Client: My target is the type VI secretion system tube protein TssD from Rapidithrix thailandica: MSFLAQLSLEEEVYNVIHCTYHFEQDVDRNHKPSGIPRGGRITLLIEARGNSELLRWMVDPAHTKDGKITFFRRDEHARLFHLRFQKAYCIEYHEHFNHDSNVPMQIQLCISVQKMHAEKAAFENKWPVTL

My starting nanobody is: QVQLVESGGGLVQPGGRLRLSCAASGFTSRSWDDQWYRQSPGTERELVAAILPTDTFADYGDSVKGRFTISRDNAKTTVYLEMNSLKPEDTATYYCSADDLSNDYWGRGTQVTVSS

Structure prediction before any mutation:
């Protein structure tokens, strides 16, 4: 299988090399849910664009961004899939430099989003409102 | 408001060519993607072609790859589908679609009929 993916953060677009997200929930001794689902973290490996906007976002703990990730999937049929998110904080930033290769420089991000939508499914973190 | 208007559909013989256009208005961002879908009666809607936000990559459904080309103009106001070597199996209503950060938008469709 192959796919193409791009990350849109406000007006900036990045090629995505790798993307994961997951949800989890505690269970009781009968293996039934015992809490609420946790999620809203997305880990991304993207191609660098030679600007400092992402690092600026990372170092500003109050700055959020809206965005989406668009995938072109070829599981059984070609299809387009969107993962949309709102109020995302950048909580992890790793940049790898390799000056001896033709491989584009890469950035690994982890983002934490308040809201996330994948097709019909939606998720929201109920973060406390600052008083 | 975002509006998508398709044109260029019609009746064509097998082996022929058509160019569909989708005029878009109301987008103010560079972070949208554009797609063409098609649907024949009694079938599910299928993705024909997509062009991602940076125009650096486009991809196609397997049945049209090598025959169809999606493109966008420099101002990103019009999306095209160039259809070559048309087959009777390409007969369908073709829909333009676009997605911004928040929403999906759809045109009303244009009919393409490939028949002798």
């Amino acid at each position: 299988m192959s796919f193409l993916a791009q990350l849109s953060l406000e007006e900036e677009v990045y090629n995505v090399i790798h993307c994961t997200y997951h949800f989890e929930q505690d269970v009781d001794r009968n293996h039934k849910p015992s809490g609420i689902p946790r999620g809203g973290r997305i880990t991304l490996l993207i191609e660098a664009r030679g600007n400092s906007e992402l690092l600026r976002w990372m170092v500003d703990p109050a700055h959020t961004k809206d965005g989406k990730i668009t995938f072109f999937r070829r599981d059984e049929h070609a299809r387009l899939f969107h993962l949309r998110f709102q109020k995302a904080y950048c909580i992890e930033y790793h940049e790898h430099f390799n000056h001896d290769s033709n491989v584009p420089m890469q950035i690994q991000l982890c983002i934490s989003v308040q809201k996330m939508h994948a097709e019909k499914a939606a998720f929201e973190n109920k973060w406390p409102v600052t008083l | 408001q975002v509006q998508l208007v398709e044109s260029g559909g019609g009746l064509v013989q097998p082996g022929g060519r058509l160019r569909l256009s989708c005029a878009a208005s109301g987008f103010t961002s560079r972070s949208w993607d554009d797609q063409w879908y098609r649907q024949s009666p009694g079938t599910e809607r299928e993705l024909v072609a997509a062009i991602l936000p940076t125009d650096t990559f486009a991809d196609y459904g397997d049945s049209v790859k090598g025959r169809f080309t999606i493109s966008r103009d420099n101002a990103k106001t019009t999306v095209y589908l160039e259809m070559n070597s048309l087959k009777p199996e390409d007969t369908a209503t073709y829909y333009c679609s676009a997605d911004d950060l928040s929403n999906d938008y759809w045109g009303r469709g244009t009919q393409v009929t490939v028949s002798s």

Where does it sit?

Consultant: On target strands carrying Gln6, Val13, Lys68, Thr70, Phe72, His82 and Arg84, plus neighbouring loops. Every structure here is predicted, and every binding outcome is computed from those structures rather than measured. Numbering is sequential along each chain, not an antibody scheme.

Client: In the nanobody, Asp33 pairs with target Lys68, Pro53 touches target Val13, and Asp99 and Asp104 pair with target Arg84. Tighter or looser binding after Asp33Thr + Pro53Ser + Asp99Ile + Asp104Gln?

Consultant: Looser, by prediction, with no reliable placement. Removing three salt-bridging acids may be responsible. The starting sequence remains the working design.

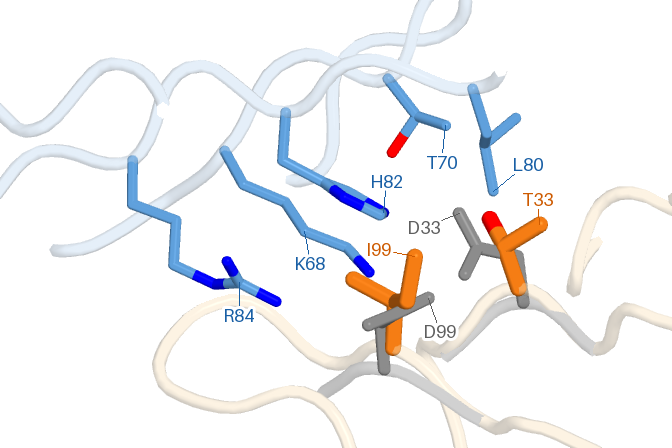
Asp99Ile and Asp33Thr overlaid on the earlier pose near target Lys68 and Arg84, with old side chains gray, new ones orange and target residues blue. Dashes in these pictures mark polar contacts in a single prediction; some don't hold up in repeat predictions, and the text doesn't count them.

Client: Asp99 in CDR3 also contacts target Lys68 and His82. What happens with Asp99Ser alone?

Consultant: Predicted binding increases, and this becomes the working design. Ser99 keeps only packing against His82, while nanobody Leu52 gains target Thr70. Perhaps burying the acid costs more than its salt bridge repays.

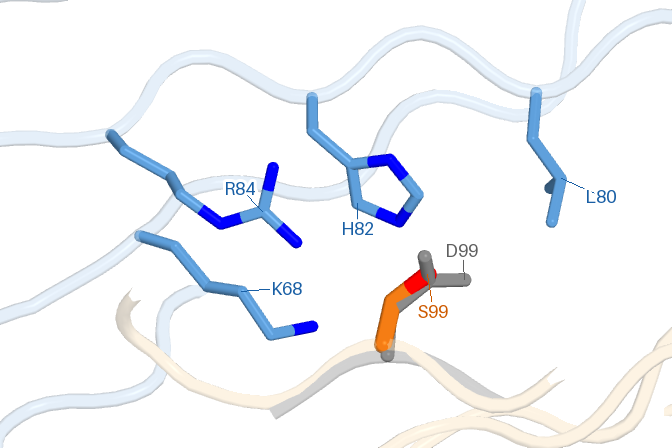
Asp99Ser beside target Lys68, His82 and Arg84.

Client: Asp33, Gln35, Phe57 and Ser99 touch target Lys68, Leu80, Leu4 and His82, respectively. Does Asp33Tyr + Gln35Gly + Phe57Tyr + Ser99Tyr raise, lower or preserve binding?

Consultant: It lowers predicted binding sharply, leaving no dependable pose. Tyrosines at 33 and 99 may crowd the interface's centre.

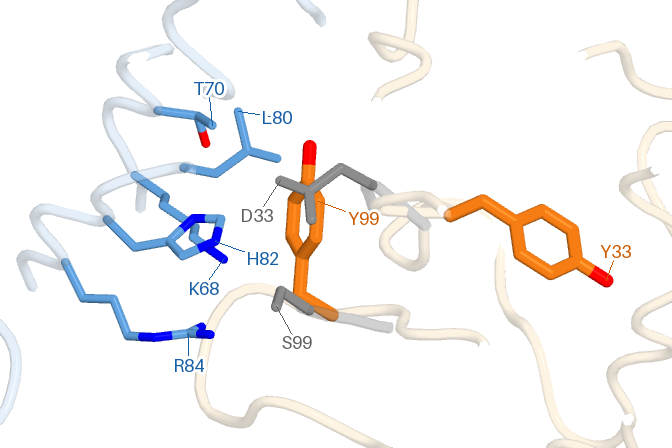
Ser99Tyr and Asp33Tyr near target Lys68, Thr70 and His82.

Client: Ser29 hydrogen-bonds to target Glu11, while Asp33, Asp59 and Asp104 pair with target Lys68, Arg74 and Arg84. Is Ser29Ala + Asp33Asn + Asp59Asn + Asp104Leu a stronger or weaker candidate?

Consultant: Much weaker, the prediction suggests, and its placement is uncertain. Neutral side chains probably cannot replace the attraction to those basic partners.

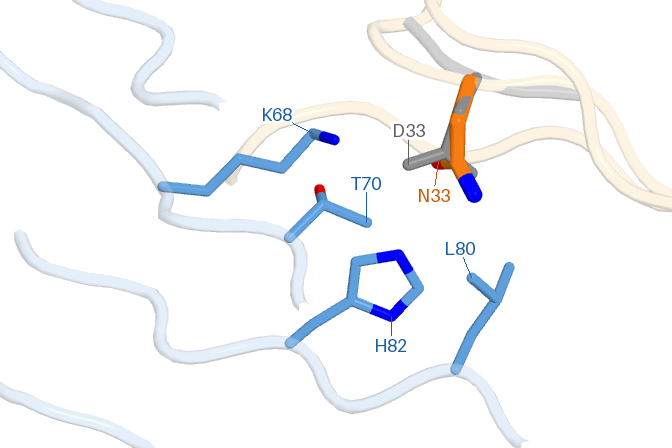
Asp33Asn overlaid on the earlier pose near target Lys68 and Thr70.

Client: Ser29, Ser31 and the Asn103 backbone hydrogen-bond to target Glu11, Glu10 and Arg84; Pro53 touches target Val13. Tighter or looser after Ser29Tyr + Ser31Val + Pro53Ala + Asn103Gly?

Consultant: Tighter, as modelled, and all four carry forward. Val31 rests against target Glu11 and Val13, Ala53 keeps Val13 and adds a backbone bond to target Gln6, and Gly103 retains the Arg84 bond. Tyr29 has no stable partner. The additions may outweigh two losses: Asp33's bond to target His82 and Leu52's contact with target Thr70.

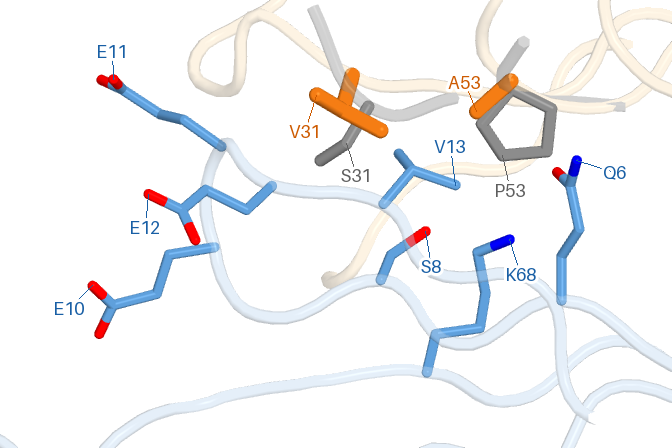
Ser31Val and Pro53Ala near target Gln6, Glu11 and Val13.

Client: Asp100 bonds to target Arg84 through its backbone. What happens with Asp100Trp?

Consultant: Computed binding decreases greatly, with no trustworthy pose. Even where the contact uses backbone, the side chain can matter, perhaps through charge or loop shape.

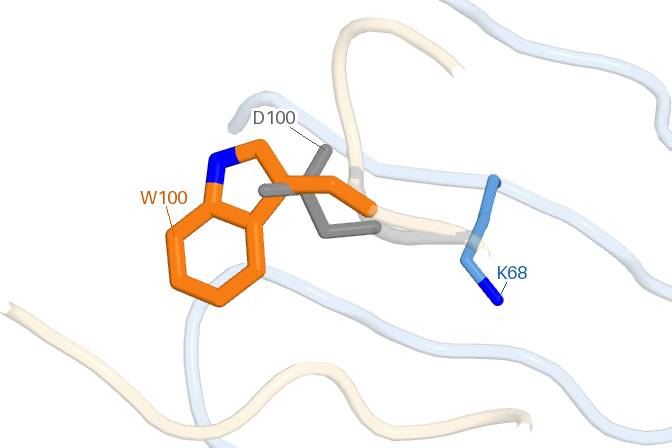
Asp100Trp near target Lys68.

Client: Leu52 in CDR2 lies against target Gln6. Does Leu52Val raise, lower or preserve binding?

Consultant: It lowers it in the prediction. Val52 keeps Gln6 and reaches target Phe72, but nanobody Leu47 loses Phe72 and Ala53 loses target Val13. The shorter side chain may shift how its neighbours sit.

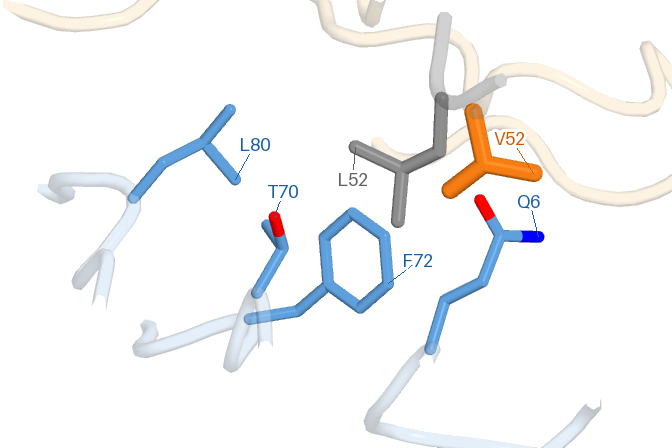
Leu52Val near target Gln6 and Phe72.

Client: Thr56 has no regular partner, Ser99 and Gly103 bond to target His82 and Arg84, and Leu101 covers target Glu10, Asp66, Gly67 and Lys68. Stronger or weaker with Thr56Val + Ser99Asp + Leu101Phe + Gly103Tyr?

Consultant: Far weaker by prediction, without a reliable complex. Restoring Asp99 reverses an earlier gain, and two aromatic rings may crowd CDR3.

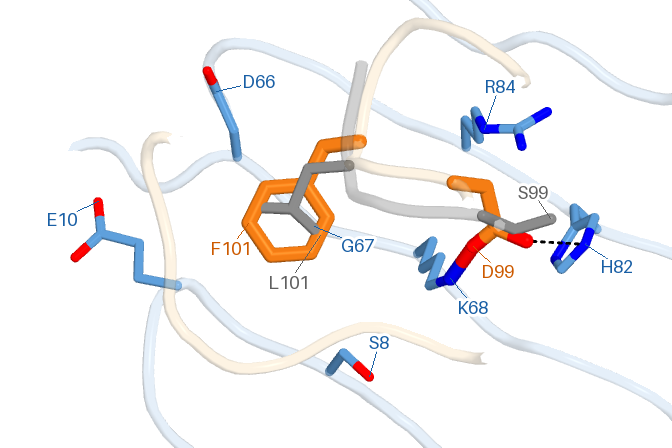
Leu101Phe and Ser99Asp near target Gly67, Lys68 and His82.

Client: Phe57 now just grazes target Gln6. Tighter or looser after Phe57Thr?

Consultant: Neither, really, in the model. Thr57 makes no lasting contact, suggesting the ring contributes little here. The working design keeps Phe57.

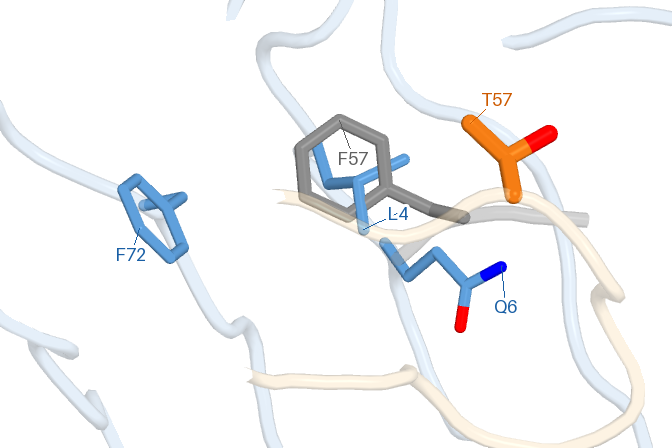
Phe57Thr near target Leu4, Gln6 and Phe72.

Client: Ala53 contacts target Gln6 and Val13. What happens with Ala53Lys?

Consultant: Predicted binding decreases. Lys53 keeps Val13 but loses the backbone bond to Gln6, although nanobody Leu47 gains target Leu80. A long, charged side chain may fit poorly here.

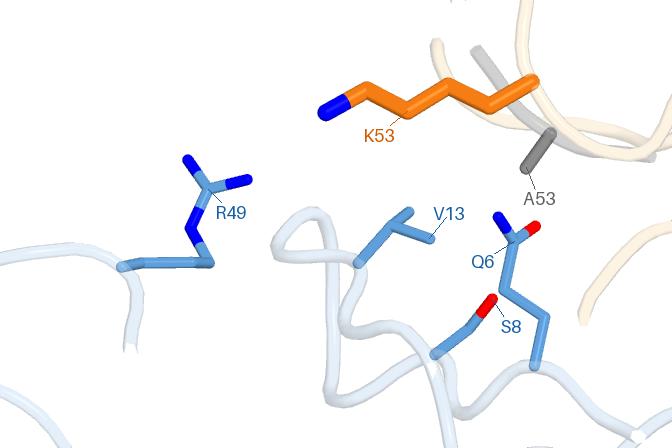
Ala53Lys near target Gln6, Val13 and Arg49.

Client: Arg30 forms a salt bridge with target Glu11, Thr56 is free, Phe57 skims target Gln6, and Leu101 covers target Glu10 and Asp66 through Lys68. Does Arg30Asn + Thr56Val + Phe57Thr + Leu101Ile raise, lower or preserve binding?

Consultant: It preserves predicted binding, and none carries forward. Asn30 hydrogen-bonds to Glu11, Val56 stays free, Thr57 touches target Leu4, and Ile101 loses only Glu10. Target Phe72 trades nanobody Leu47 for Leu52. These exchanges may roughly cancel.

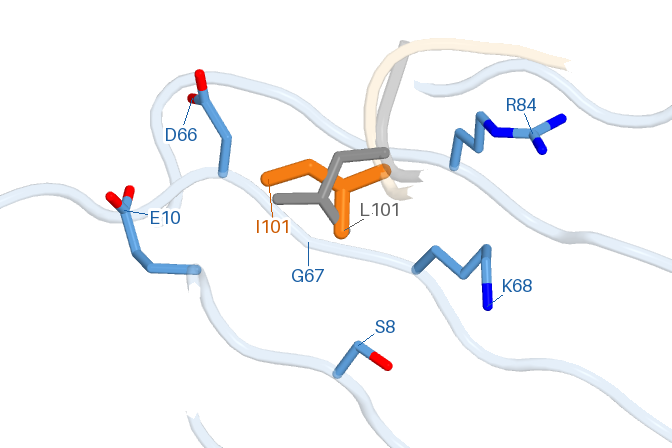
Leu101Ile beside target Asp66, Gly67 and Lys68.

Client: Asp33, Asp59 and Asp104 still pair with target Lys68, Arg74 and Arg84, and Leu52 touches target Gln6. Is Asp33Ser + Leu52Val + Asp59Tyr + Asp104Asn stronger or weaker?

Consultant: Much weaker, as computed, with no convincing placement. Leu52Val is already unfavorable alone, and losing three acids probably compounds that.

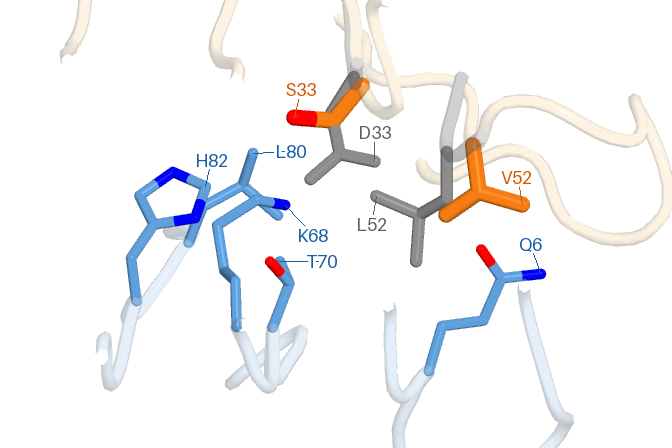
Leu52Val and Asp33Ser overlaid on the earlier pose near target Gln6 and Lys68.

Client: Thr56 still lacks a consistent partner. Tighter or looser after Thr56Glu?

Consultant: Neither, by prediction, so Thr56 stays. Glu56 only brushes target Asn15, probably too lightly to matter.

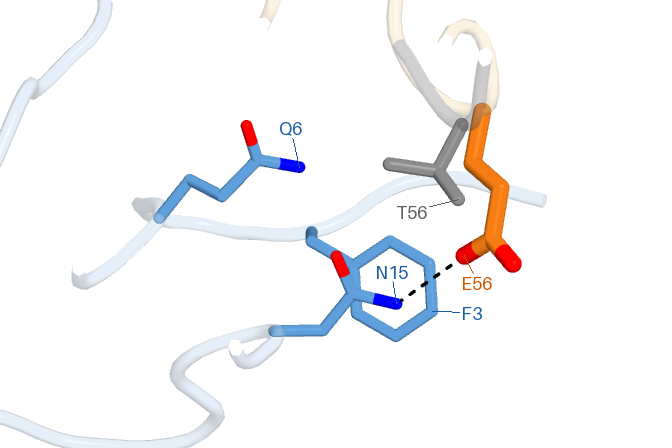
Thr56Glu near target Phe3, Gln6 and Asn15.

Client: Tyr29 is unengaged, Asp33 and Leu101 both contact target Lys68, and Asp104 pairs with target Arg84. What happens with Tyr29Val + Asp33Glu + Leu101Gly + Asp104Asn?

Consultant: Modelled binding decreases steeply, and the pose is unresolved. Glutamate keeps the charge but changes the reach, glycine removes packing, and asparagine is neutral. This trial cannot separate those effects.

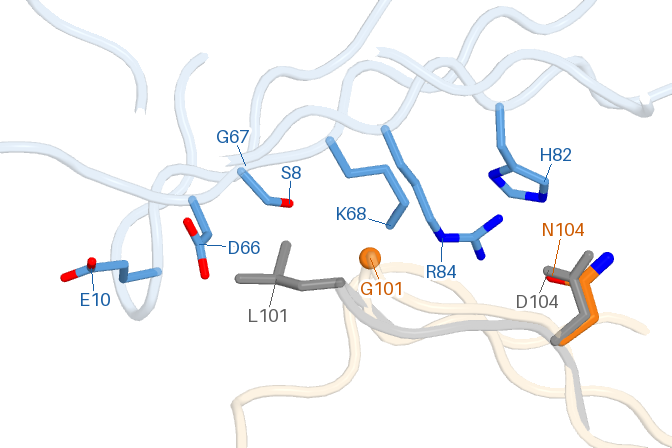
Leu101Gly and Asp104Asn overlaid on the earlier pose near target Lys68 and Arg84.

Client: Thr54 touches target Val13, Asp55 has no stable contact, Leu101 covers the patch around target Gly67, and Ser102 grazes target Arg84. Does Thr54Asp + Asp55Gly + Leu101Ile + Ser102Tyr raise, lower or preserve binding?

Consultant: It raises predicted binding, and all four join the working design. Asp54 hydrogen-bonds to target Gln6, Gly55 stays free, Ile101 adds target Ser8, and Tyr102 lies against target Asp66 and bonds to it. Nanobody Tyr29 gains target Glu10 and Glu11, while Leu47 and Ala50 lose target Phe72 and Ala53 loses its bond to Gln6. Broader CDR3 contact may help, but no substitution earns the credit alone.

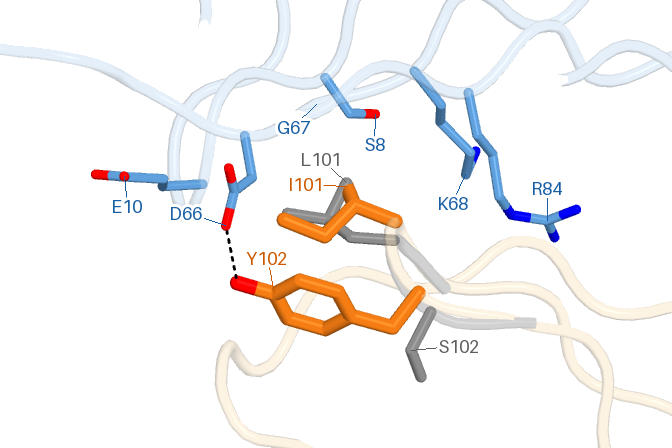
Leu101Ile and Ser102Tyr near target Ser8, Asp66 and Arg84.

Client: Val31 touches target Glu11 and Val13; Phe57, Asp59 and Asp104 now meet target Phe72, Ala78 and Arg84. Stronger or weaker with Val31Met + Phe57Lys + Asp59Val + Asp104Tyr?

Consultant: Far weaker, the prediction says. Met31 loses both partners, Lys57 moves to target Leu4 and Val59 to Phe72. Tyr104 bonds to target His82 and touches Arg84, without the salt bridge. The new contacts apparently cannot repay the lost charge pairing and CDR1 fit.

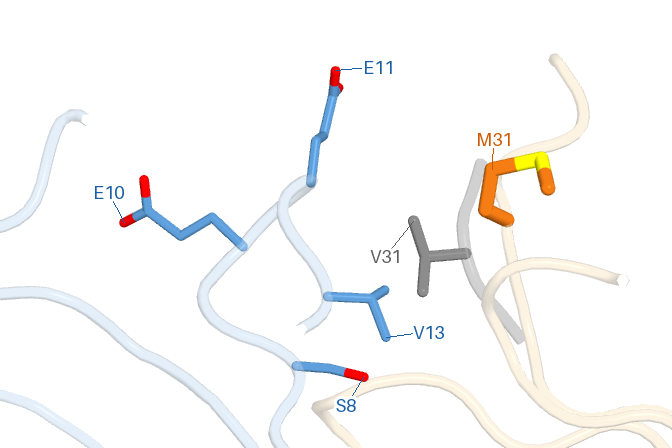
Val31Met near target Glu11 and Val13.

Client: Which design is best overall?

Consultant: The one carrying Ser29Tyr + Ser31Val + Pro53Ala + Thr54Asp + Asp55Gly + Asp99Ser + Leu101Ile + Ser102Tyr + Asn103Gly. It is predicted to bind far better than the start, with a confidently modelled interface: QVQLVESGGGLVQPGGRLRLSCAASGFTYRVWDDQWYRQSPGTERELVAAILADGTFADYGDSVKGRFTISRDNAKTTVYLEMNSLKPEDTATYYCSASDIYGDYWGRGTQVTVSS

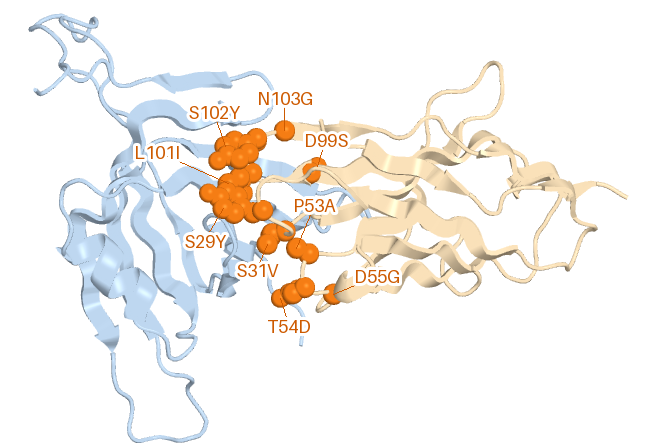
The final complex, with the target pale blue, the nanobody pale orange and substituted side chains as orange spheres.

Client: What does this target want from a binder?

Consultant: The predictions favor aspartates at nanobody positions 33 and 104, facing target Lys68 and Arg84. Every variant replacing either fares worse, though neither is changed alone. In CDR3, they favor small, neutral Ser99 against target His82, leucine or isoleucine at 101 over target Gly67, and backbone bonds from Asp100 and Gly103 to Arg84. Leucine beats valine at 52, beside target Gln6. Compact Val31 by target Val13, Asp54 at Gln6 and Tyr102 at target Asp66 have support only in combinations, while positions 56 and 57 tolerate some change.

They argue against tryptophan at 100, lysine at 53, aspartate at 99, and combinations that strip the key acids or crowd the centre with aromatic rings.